Mutating a nanobody against a yeast SIS domain

The target was the SIS domain of a putative glutamine--fructose-6-phosphate aminotransferase [isomerizing] from Saccharomyces cerevisiae.

Target sequence: WLTELRRAKRIIMIASKASFHSCLAARPIFEELMEVPVNVELALDFVDRNCCIFRNDVCIFVSRSGETTDTINALNYCIKKEAVTIGVVNCSGSSISRFTHCGVHTNTGPEKGIATTKSYTSQYIALVMIALWMSEDLVS

Starting nanobody, numbered sequentially along the chain: EVQLVESGGGLVQPGRSLTLSCAASGFTFGILVGGWYRQAPGKQRELVAAIGRRRTLYADSVKGRFTISRDNAKNSIYLQMNSLRPEDTALYYCAAIDGDTFTLYWGQGTQVTVSS

The predicted pose of the binder on its target:
Amino acid sequence: WLTELRRAKRIIMIASKASFHSCLAARPIFEELMEVPVNVELALDFVDRNCCIFRNDVCIFVSRSGETTDTINALNYCIKKEAVTIGVVNCSGSSISRFTHCGVHTNTGPEKGIATTKSYTSQYIALVMIALWMSEDLVS
Amino acid sequence: EVQLVESGGGLVQPGRSLTLSCAASGFTFGILVGGWYRQAPGKQRELVAAIGRRRTLYADSVKGRFTISRDNAKNSIYLQMNSLRPEDTALYYCAAIDGDTFTLYWGQGTQVTVSS
């Protein structure tokens, strides 16, 4: 999966609600670092359009709970199309974490009680860090 | 227990320098990617700088003034902040992804205040 991630020709970020906005915020940096097209999709719309998925596509699924129904449906669609999948979720053991090829757990920090704003920022930061990690083998 | 502990914040005058440190403990295979971000009063939290194995990324507002670095032997990430300005005043957080679990960890933050 590391080899397939380095070969990505397009990045598709798929999320719902607040997680969609984290993807929009991260898109310009992802484009800059990866130097490939980066699409941000609402999970429900993505499935409804029956979007073409190509062999070198990497699909990134962003969900706080990892149990967002629309995002899981989009994940299942991408898996059927044999795309490489990355999950960005708050906790391990969730559906999205378990069924994606690899992922990052955002772990909303040591004090969870007021973490909603931190969850959004955590997703953005995780996406930027993933982009930096994936891009390092492109420029060597 | 996995932890990120920031240090080095404080009150400084404009034009001065400050070095922030972030020590990672409990990371099994070290830091995969690390970064610093900040939140000023009334503002959204923003990325300041990030570092992978060799590549670095900086926010436009800090390019040429701030330098991120890492010391893998100490599992630590540093932010050298030069030519500090009042608009750099913020709570600075360290974040890092552990290379074994692929989990993002957060520090508690260290305050940097730049005022005359």

All structures and binding changes here came from predictions, and none was measured.

Round 1 tried G52Y in the binder's CDR2, and the model suggested that affinity stayed about where it was. Glycine had only grazed target L132 and E136, whereas tyrosine lay against both and W133. Binder L32 and V33 lost W133, perhaps cancelling the gain. The starting design remained the reference.

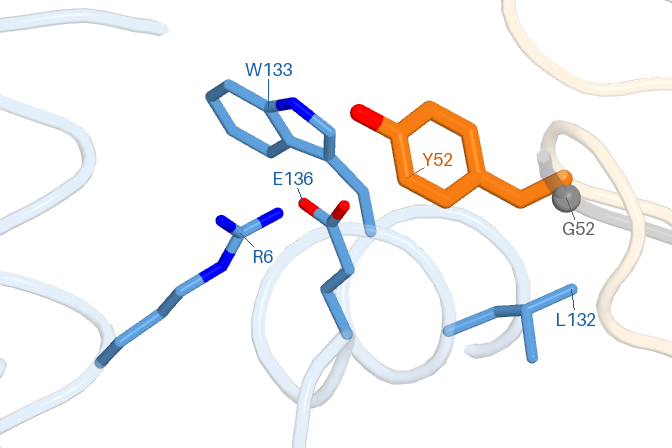
G52Y, with the old residue gray, the new one orange, and target R6, L132, W133 and E136 blue. Only one of the repeated predictions is pictured each time, with dashes for its possible hydrogen bonds; some don't hold up in repeat predictions, and the text doesn't count them.

In round 2, R55L in CDR2 and A96F in CDR3 left the binder's predicted hold looser. Leucine kept contact with target E136 but lost arginine's hydrogen bonds to S135 and the L33 backbone. Residue 96 only brushed target M129 either way. The lost bonds were a plausible cause, though neither mutation was tested alone.

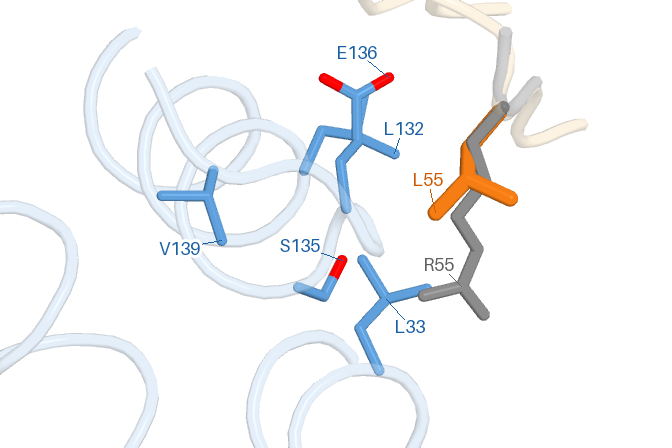
R55L beside target L33, L132, S135, E136 and V139.

For the round 3 variant, V33F in CDR1 with L104N in CDR3, computed binding strength shrank. Phenylalanine traded target W133 for V128 and L132. Asparagine kept the backbone pairing with target H105 but lost leucine's packing against T106 and M129. Either loss could have mattered, and both mutations were dropped.

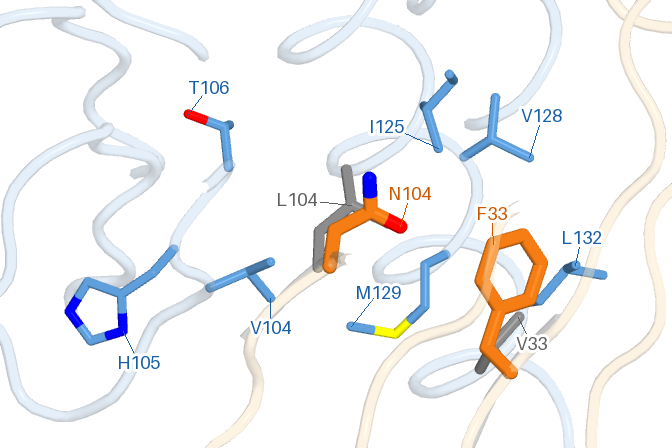
V33F and L104N among target V104, H105, T106, V128, M129 and L132.

In round 4, F102W in CDR3 was predicted to help binding. Tryptophan preserved phenylalanine's backbone pairing with target H105 and its contact with W133, and also reached V104. The larger ring probably bridged the target's strand and helix more fully. This variant became the reference.

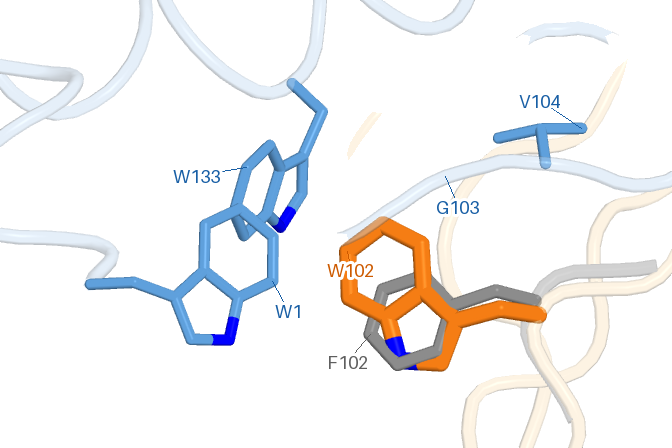
F102W with target W1, G103, V104 and W133.

Round 5 combined I97F and W102M in CDR3, and the modelled affinity exceeded that of the reference. Residue 97 kept target V104 and exchanged M129 for W133. Methionine gave up V104 but retained W133 and added hydrogen bonding to target H105. In the binder's framework, R45 gained a hydrogen bond to target S122. An aromatic ring beside a flexible chain may have fitted this hydrophobic patch better, but credit could not be divided. Both mutations were carried forward.

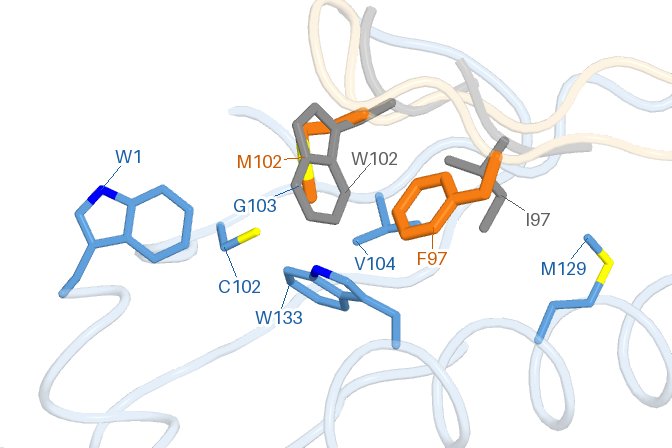
I97F and W102M near target G103, V104, M129 and W133.

Introduced into CDR3 in round 6, G99A gave an essentially unchanged predicted affinity. Neither glycine nor alanine made lasting contact with the target, which probably explained the indifference. The reference was kept.

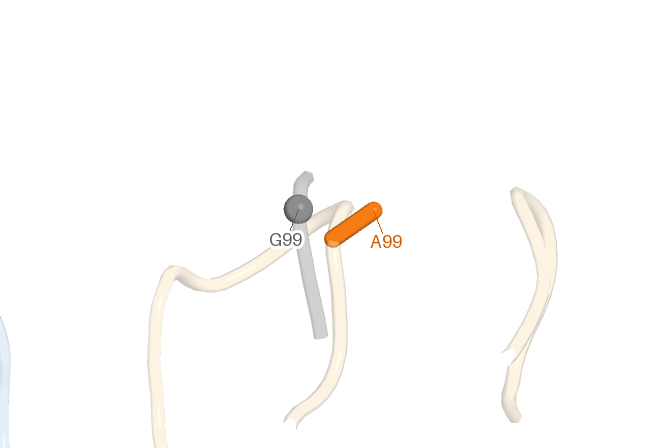
G99A, with no target residue near enough to draw.

Round 7 paired L32H in CDR1 with L57V in CDR2, and the model put affinity about level with the reference. Histidine rested on target W133 as leucine had, while residue 57 moved from target L33 to I29 and L132. This looked like an even exchange, and neither mutation was kept.

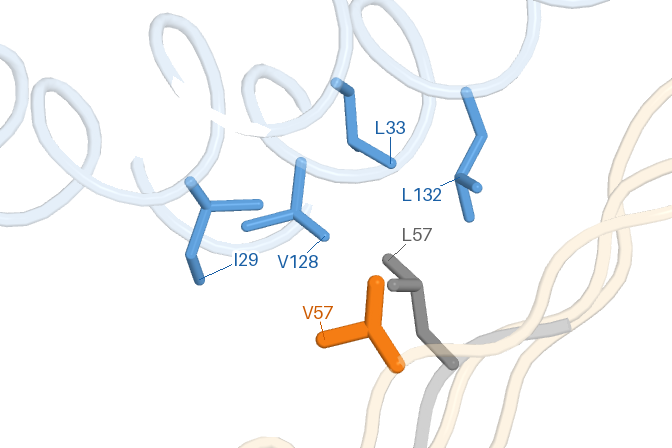
L57V beside target I29, L33, V128 and L132.

In round 8, L32H with the CDR3 mutation T103I loosened the predicted hold on the target. Histidine again kept target W133. Isoleucine still touched target N107 but lost threonine's hydrogen bond and packing with H105. Since L32H had been tolerated in round 7, T103I was the likelier cause, though it was not isolated. The pair was discarded.

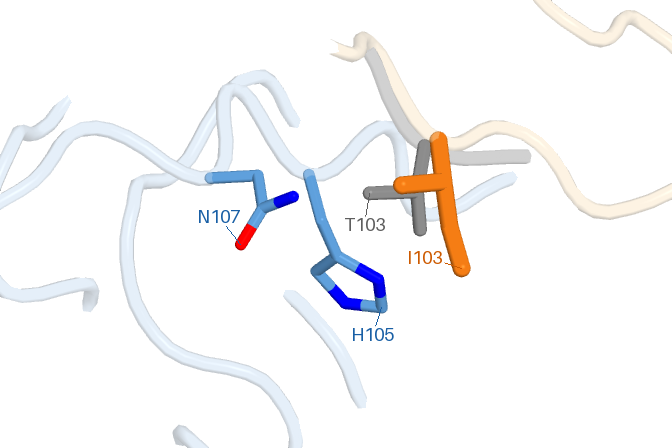
T103I with target H105 and N107.

For the L57W and A96L variant of round 9, modelled binding strength grew slightly. Tryptophan covered target I29 as well as L33, which leucine had already touched, while residue 96 still only skimmed target M129. Binder F97 gained M129, although some hydrogen bonds elsewhere disappeared. Both mutations entered the reference.

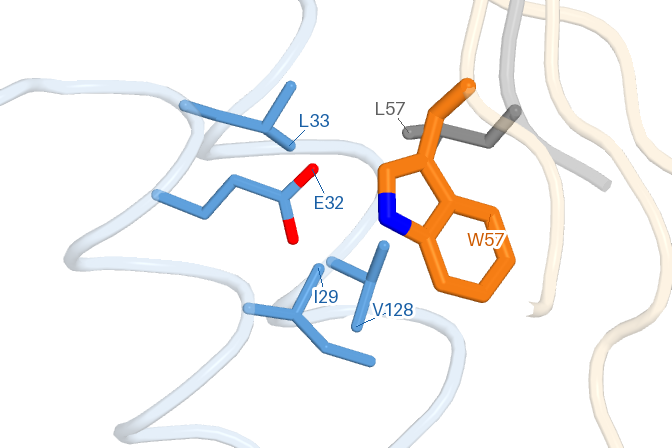
L57W near target I29, E32, L33 and V128.

Round 10 tested the reversion W57L, which was predicted to hurt binding slightly. Leucine touched target L33 and L132 but not I29, and binder F97 lost target M129. Because binder L96 stayed in place, this isolated a small predicted benefit of tryptophan, perhaps from broader coverage of the hydrophobic helix surface. The reference kept W57.

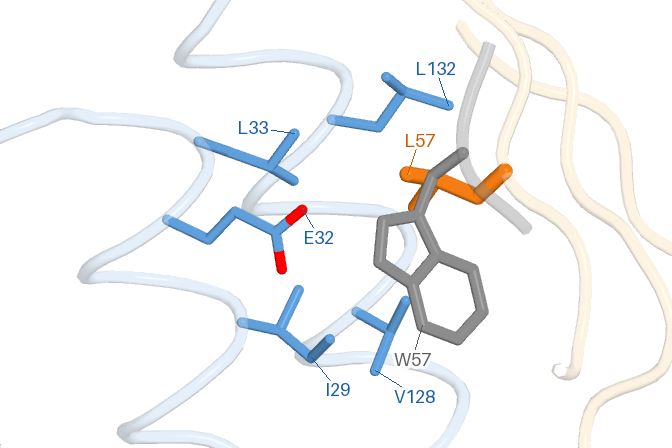
W57L near target I29, E32, L33, V128 and L132.

In round 11, the computed affinity conferred by G35M in CDR1 and M102Q trailed that of the reference. Methionine at 35 reached target I125, V128 and M129, where glycine had hardly made contact. Glutamine added a hydrogen bond to the target G103 backbone but left W133, as did binder V33 and F97. Uncovering that tryptophan may have outweighed the new contacts, and the pair was dropped.

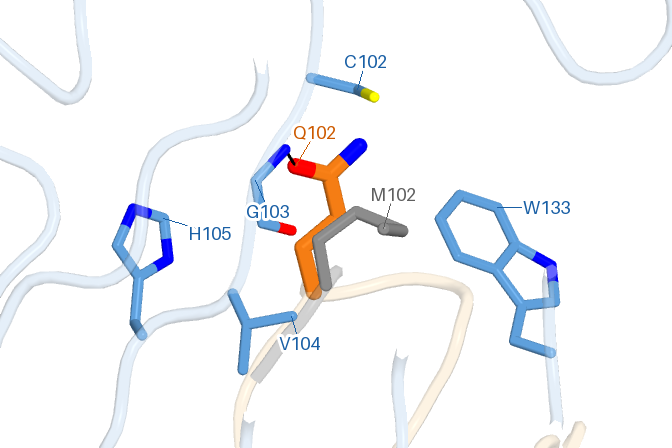
M102Q among target C102, G103, V104, H105 and W133.

Introduced into CDR2 in round 12, I51M roughly conserved the expected affinity. Both side chains made only marginal contact with target L132, suggesting that this position contributed little directly. Binder R53 shifted from target E136 toward L138 and V139 without evident benefit. The reference stood.

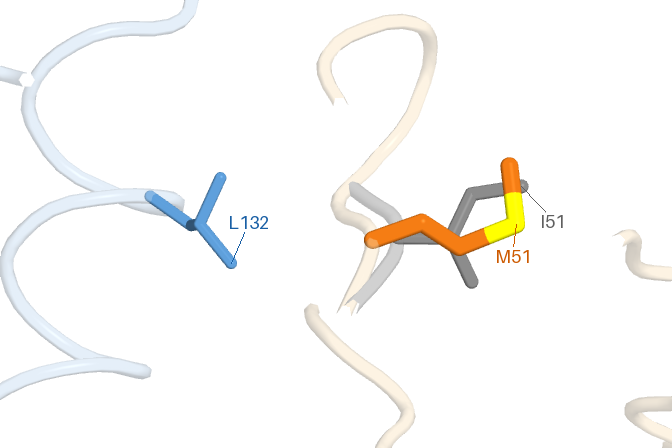
I51M beside target L132.

Round 13 tried M102T with L104Y, and the model suggested lower affinity than before. Threonine bonded to the target G103 backbone and touched V104 but, like glutamine, lost W133. Tyrosine retained leucine's contacts, added target V104 and I130, and hydrogen-bonded to the A126 and I130 backbones. Those gains did not explain the decline; losing W133 or accommodating the bulky ring might have. Neither mutation was retained.

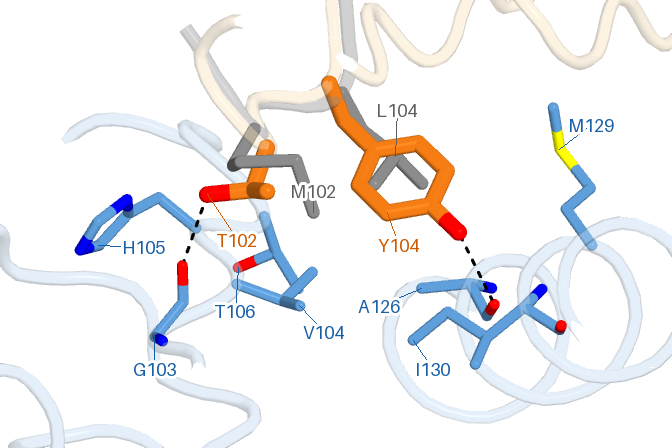
M102T and L104Y with target G103, V104, H105, T106, A126, M129 and I130.

In round 14, I51V and T103Y left the predicted hold looser than the reference's. Residue 51 stayed at the edge of target L132. Tyrosine kept target H105 and N107 and added a hydrogen bond to S92, but binder F97 lost target M129 and W133. The larger side chain may have displaced CDR3, although the pairing left this uncertain. Both were set aside.

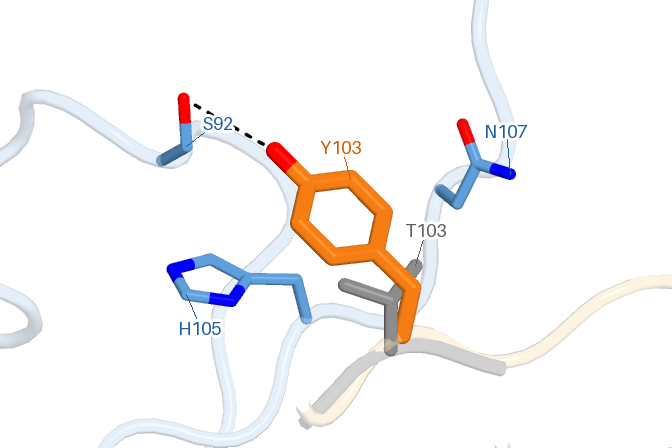
T103Y with target S92, H105 and N107.

The best design overall was the round 9 variant, carrying L57W, A96L, I97F and F102M relative to the start. It was predicted to bind far better than the starting nanobody, with a confidently modelled interface.

Final sequence: EVQLVESGGGLVQPGRSLTLSCAASGFTFGILVGGWYRQAPGKQRELVAAIGRRRTWYADSVKGRFTISRDNAKNSIYLQMNSLRPEDTALYYCALFDGDTMTLYWGQGTQVTVSS

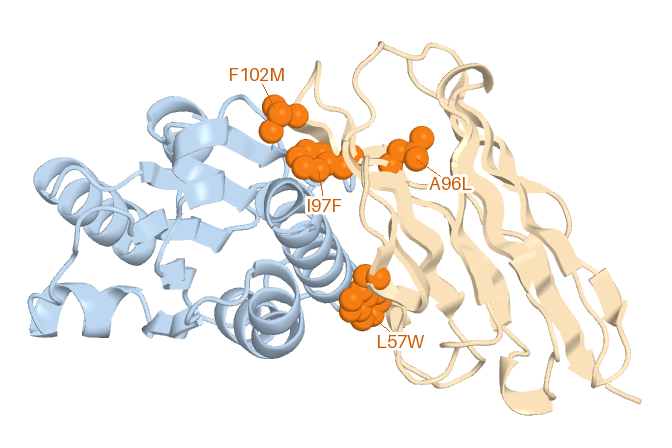
The final complex, with the target pale blue, the binder pale orange and the side chains that differ from the start as orange spheres.

The predictions favored a binder whose CDR3 paired its backbone with target H105, through positions 102 and 104, while covering target V104, M129 and W133 with hydrophobic side chains. The preferred combination was aromatic F97, nonpolar M102, small polar T103 and medium-sized aliphatic L104, with binder L32 and V33 also leaning on target W133. In CDR2, they favored R55 for hydrogen bonds to target S135 and the L33 backbone and, modestly, a large aromatic at 57 against target I29 and L33. Binder framework residues Y37, R45, L47 and W106 lined the target helix from T121 to V128 but were never varied.

The substitutions tried at binder 51, 52 and 99 alone offered no predicted gain. Changes to avoid, all judged from paired mutations, included polar residues at 102, asparagine or tyrosine at 104, isoleucine or tyrosine at 103, and leucine at 55. Extra contacts elsewhere did not improve predicted binding when packing on target W133 was lost.